Interviewer: What surface of the target does this nanobody cover?

Designer: The target is an F5/8 type C domain-containing protein, and the nanobody covers a patch of aromatic side chains among loops rich in aspartate. All structures and binding outcomes here are computed predictions, not measurements.

Interviewer: Here are the sequences, each numbered sequentially, without an antibody numbering scheme.

Target: MYDLAGKGGGASIVLATSNDQRHPPENMLDGSDDTFWSSTGLFPQEFILSFGNTADVQKVSITGYNIRHLQIEKSTSPDASSFEPVTEKDIPQTDGQLQVQDIDVRTKASYLRFVVDAGYDHFIAIYKLNVSGNA

Starting binder: QVQLQESGGGLVQAGGSLRLSCAASGNPDALAFMGWYRQAPGKEREFVAAILDNGATSYADSVKGRFTISRDNAKNTVYLQMNSLKPEDTAVYYCASIASQYWGQGTQVTVSS

Here is the predicted structure of the unmutated complex.
């Protein structure tokens, strides 16, 4: 069981709907507690995580801010297409504190697509994305 | 590391105004997302307002329309303008780094009726 999104693991963010150079989506995977990806526009906000190959995903852990509703989809296509729903979750409000959510995602995937279609305020931030599984 | 120093607290009559300042230094990543919290006697610390380095803000419902958070990135200083103060705003106000949960020592705000 590995962190498939961990540093040196080959995972990357291949698409994101917000790309502020100060807070790029790669900050979700850099292992730092101080860096984050932030939204710069309206909901929905999305990003696609690539594992580089098909992996056996078990759990997703998200450390974020102001996320209300999250959908997770998967794909095994070679080109990050044909996404299928996996799960969705309403995340409790934490009133200015970071949110830490563990989500069971028991699937095979080459890509995971994350869709935040609602937040508790005008923007969201995601500090860390950890994915447990087997490559 | 991050160091945070609040100032500008004091005693004010209800309906009055105060402006708090938070001088910040340290890791610029940790300073990108700053906020204010407060703790009244016998109560848990509660969120007041937060601000990103691009100017985006969020507020607790209890202070919306009365408090304004702002920042001066060149000075690494975050401000809280508090207007229409009420006795229930009496608390120690803390500046914080949202990401890394660094905190200042706090500044007392007392609102008399």

How do they meet?

Designer: The binder's A32, F33, L52, A56, I98 and A99 cover the target's aromatics F36, Y65, F123 and Y127. Binder N27 and S100 hydrogen-bond to target D34, and binder D53 to target H23. Framework residues Y37 and F47 meet the target loop around G96.

Interviewer: So if I introduce N54Q and I98F, does binding go down?

Designer: Yes, predicted binding drops sharply. In CDR2, position 54 only grazes the target before and after. In CDR3, I98 rests against target Y65, and phenylalanine keeps that contact while reaching target G96. Binder D53 also gains contact with target R22. These contacts don't explain the loss, and neither substitution can be blamed alone.

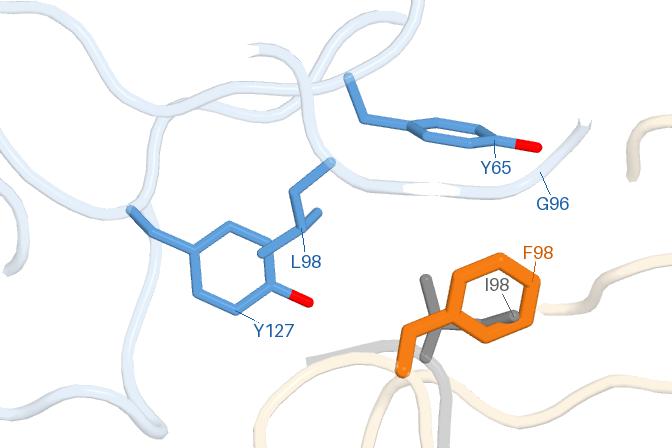
I98F beside target Y65, G96, L98 and Y127, with the old side chain gray, the new one orange and target residues blue. Here and below, any dashes link polar atoms that lie close in one sampled model; only those that persist from model to model count as bonds in the text.

Interviewer: Is binding diminished in the mutant with D29T and L52N?

Designer: Yes, greatly, in the prediction. In the parent, the best design so far, D29 in CDR1 lies against target D34 and T35, and L52 in CDR2 against target F36 and F123. The mutant cannot be placed reliably. A polar amide may suit those rings poorly, though the pair doesn't isolate that effect.

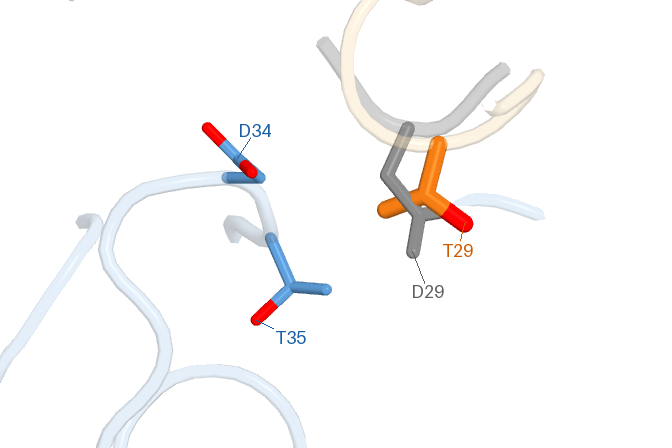
D29T with target D34 and T35.

Interviewer: What happens to affinity with D53N and A99E?

Designer: Predicted affinity falls steeply. The parent's D53 hydrogen-bonds to target H23, and its A99, in CDR3, touches target Y127. No dependable complex emerges for the mutant, so I can only suggest that glutamate brings unwelcome bulk and charge to an acidic surface.

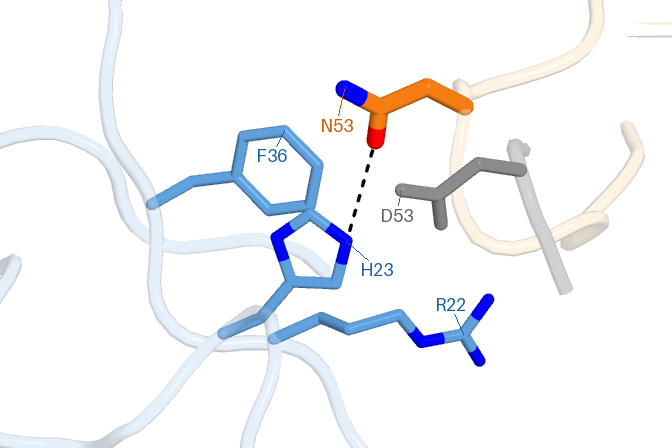
D53N with target R22, H23 and F36.

Interviewer: Can you tell me how binding shifts, if at all, with D29R and A99V?

Designer: It is predicted to shift far downward. Arginine keeps the contacts with target D34 and T35 and adds a salt bridge to D34. Valine keeps target Y127 and also reaches D34. Binder N54 gains a hydrogen bond to target D20, but binder S100 loses its bond to D34. Crowding around that aspartate may outweigh the attractive charge pair.

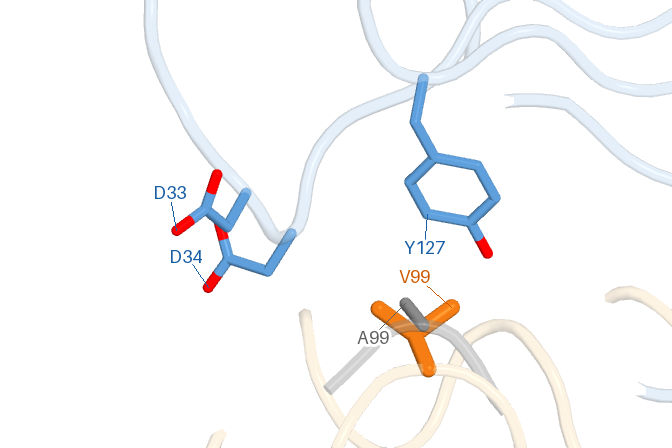
A99V with target D33, D34 and Y127.

Interviewer: Characterise the effect of L52N with D53V.

Designer: Strongly unfavourable for modelled binding. In the parent, these CDR2 neighbours cover target F36 and F123 and hydrogen-bond to target H23. The mutant's placement is uncertain, but the chemistry suggests two problems: asparagine is less hydrophobic than leucine, and valine's side chain cannot hydrogen-bond.

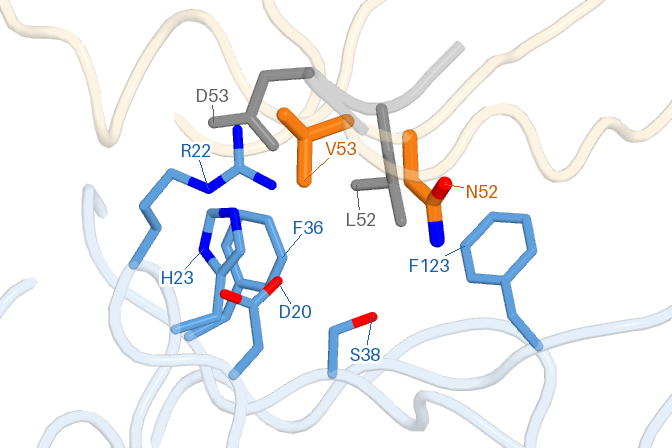
L52N and D53V with target R22, H23, F36 and F123.

Interviewer: Before I put D29F with A99I on the order sheet, does the pair hurt binding?

Designer: Yes, predicted binding suffers badly. The parent's D29 touches target D34 and T35, and its A99 target Y127. Both replacements are bulky and hydrophobic and may not fit there, but the modelled complex is too uncertain to show their contacts.

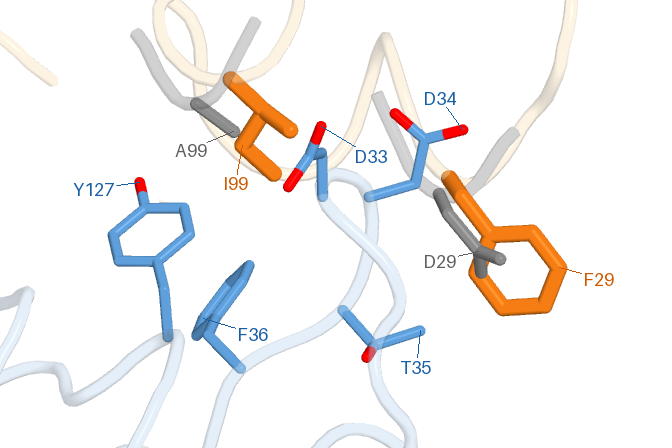
A99I and D29F with target D33, D34, T35, F36 and Y127.

Interviewer: If I introduce A30H, does binding go down?

Designer: Yes, computed binding drops. This CDR1 alanine touches target D34, and histidine adds a hydrogen bond to it. However, binder N27 loses its own bond to D34, and binder D29 loses contact with target D34 and T35. Gains elsewhere, including a bond from binder S58 to target N66, apparently don't repay the disturbance to CDR1.

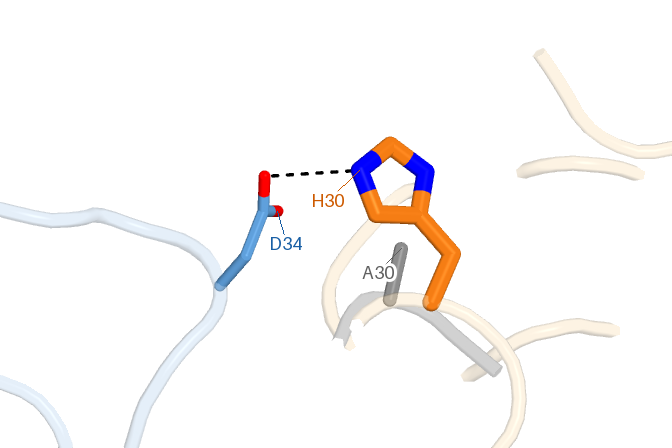
A30H with target D34.

Interviewer: Is binding diminished in the D29I mutant?

Designer: Yes, predicted binding is diminished. Isoleucine still touches target D34 but gives up T35, and binder N27 again loses its hydrogen bond. Removing an acid beside another acid sounds helpful, yet this aspartate may help hold CDR1 in shape.

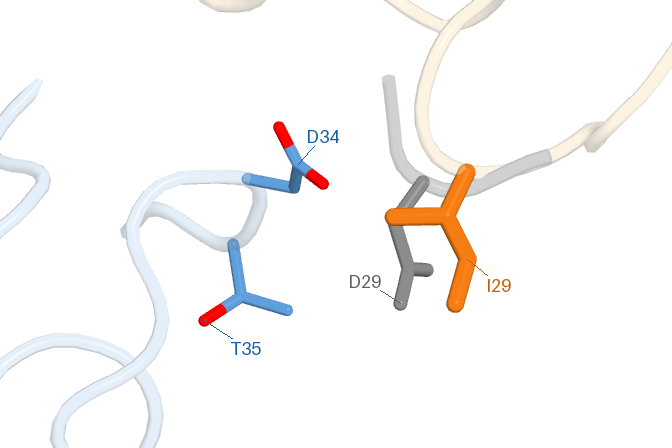
D29I with target D34 and T35.

Interviewer: What happens to affinity when A56N and A99V are introduced?

Designer: Modelled affinity falls. In CDR2, asparagine keeps alanine's contact with target F123 and adds target H122. Valine stays against target Y127, and binder D53 reaches target R22. The extra contacts don't account for the decline, and either substitution could be responsible.

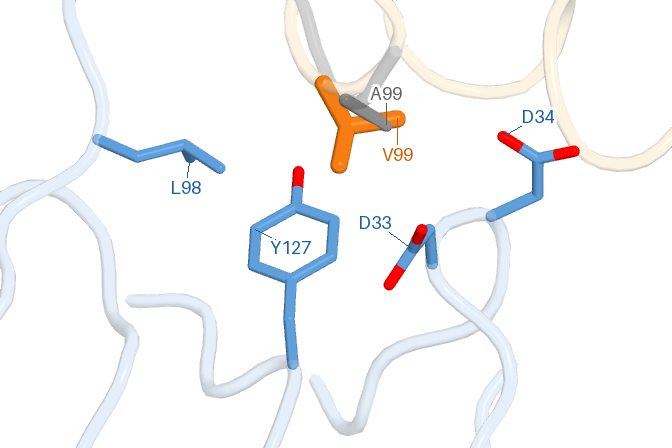
A99V with target D33, D34, L98 and Y127.

Interviewer: How does binding shift, if at all, with S58G?

Designer: It shifts downward in the prediction. This CDR2 serine rests against target D121, which glycine hardly reaches. Losing the side chain probably costs some packing and may loosen the backbone.

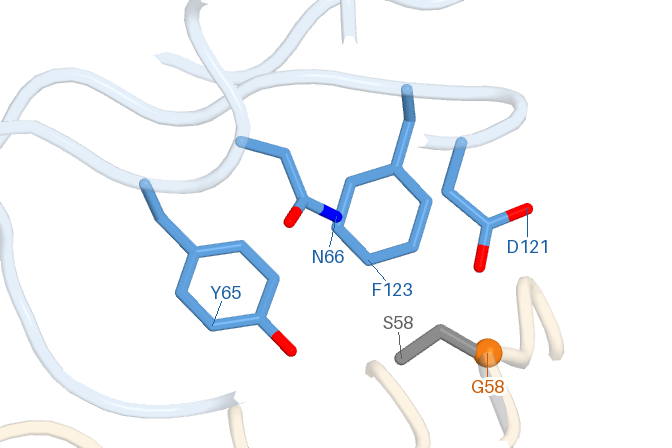
S58G with target Y65, N66, D121 and F123.

Interviewer: Characterise the effect of S58D.

Designer: Favourable: predicted binding improves, and this mutant becomes the parent. Where serine leans on target D121, aspartate hydrogen-bonds to target Y65 and N66 and lies against Y65 and F123. Those interactions seem to outweigh having its negative charge near D121.

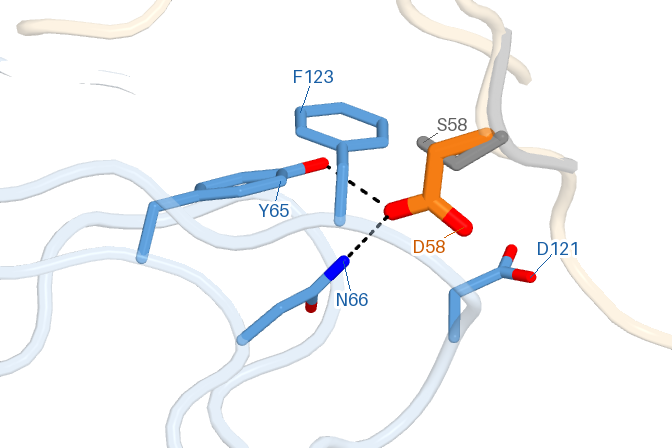
S58D with target Y65, N66, D121 and F123.

Interviewer: Before I order F33L, does it hurt binding?

Designer: No, it's predicted to be essentially neutral, and the parent stays. In CDR1, F33 touches target F36, Y65 and F123, and leucine keeps the last two. Binder Y59 gains a backbone hydrogen bond to target D121, while binder D53 approaches the similarly charged target D20. The gains and losses may cancel.

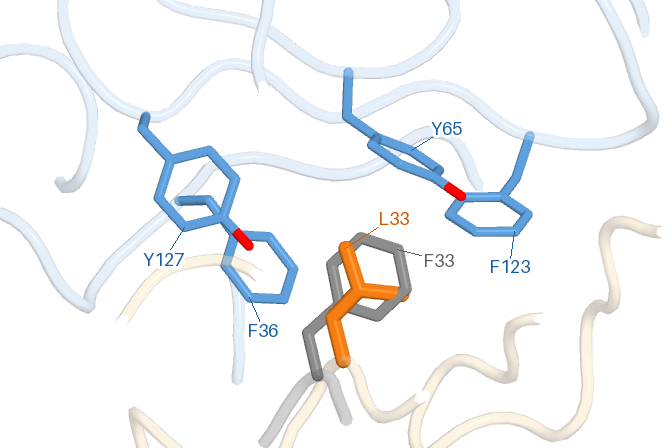
F33L with target F36, Y65, F123 and Y127.

Interviewer: So if I introduce F33L together with D58S, does binding go down?

Designer: No, computed binding holds roughly steady, and neither substitution is kept. Leucine again gives up target F36. Serine loses aspartate's bond to target Y65 but hydrogen-bonds to target N66 and D121, without the repulsion. Binder F47 and Y59 gain backbone bonds to target D95 and D121 respectively, while binder D29 loses target T35. Aspartate's advantage over serine may therefore depend on the residue at 33.

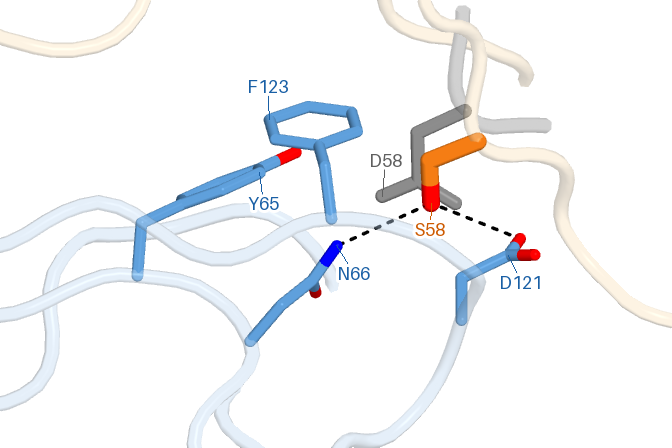
D58S with target Y65, N66, D121 and F123.

Interviewer: Is binding diminished in the A99G mutant?

Designer: No, predicted binding is enhanced, and A99G joins S58D in the parent. By this stage the alanine only brushes target D33, L98 and Y127, and so does glycine, so the contacts don't explain the gain. Perhaps dropping the methyl group lets CDR3 settle more comfortably.

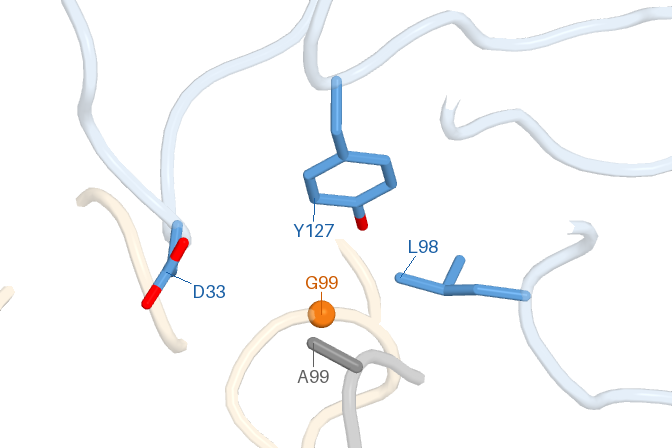
A99G with target D33, L98 and Y127.

Interviewer: What happens to affinity with L52I and T57A?

Designer: Predicted affinity rises, and both CDR2 substitutions are kept. Isoleucine covers target F36 and F123 as leucine does, while position 57 only skims the target before and after. Binder N54 gains a hydrogen bond to target D20, and binder D58 now rests against target D121. The loop may seat better, but neither substitution earns the credit alone.

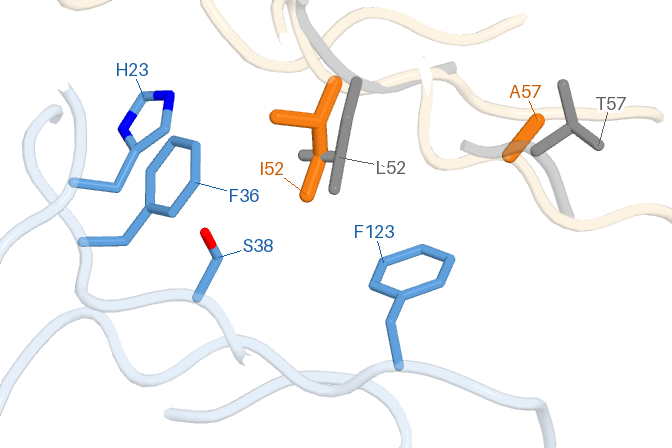
L52I and T57A with target H23, F36, S38 and F123.

Interviewer: Which design comes out best overall?

Designer: The one carrying L52I, T57A, S58D and A99G. It is predicted to bind far better than the starting nanobody, with a confidently modelled interface.

Final binder: QVQLQESGGGLVQAGGSLRLSCAASGNPDALAFMGWYRQAPGKEREFVAAIIDNGAADYADSVKGRFTISRDNAKNTVYLQMNSLKPEDTAVYYCASIGSQYWGQGTQVTVSS

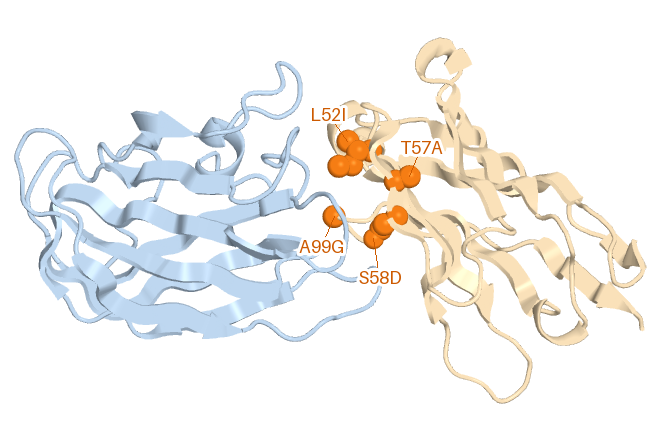
The whole final complex, with the target pale blue, the binder pale orange and side chains that differ from the start as orange spheres.

Interviewer: So what does this target want from a binder?

Designer: The predictions favour hydrophobic side chains over the target's F36, Y65 and F123: phenylalanine or leucine at binder position 33, and isoleucine at 52 and 98. Framework aromatics Y37 and F47 cover the target's G96 loop.

Around that core they favour well-placed polar groups. In the final model, binder D58 hydrogen-bonds to target Y65 and N66, and binder N54 to target D20. Binder D53 bonds to target H23 and forms a salt bridge with target R22. Binder position 99 does best as glycine, whose backbone bonds to target Y127 in that model.

They also favour keeping binder N27, D29, A30 and S100 around target D34, since every mutant altering 29 or 30 fares worse. Avoid glycine at 58. Be wary of anything larger than alanine at 99, asparagine at 52, phenylalanine at 98 or replacing D53, although those warnings rest only on paired substitutions.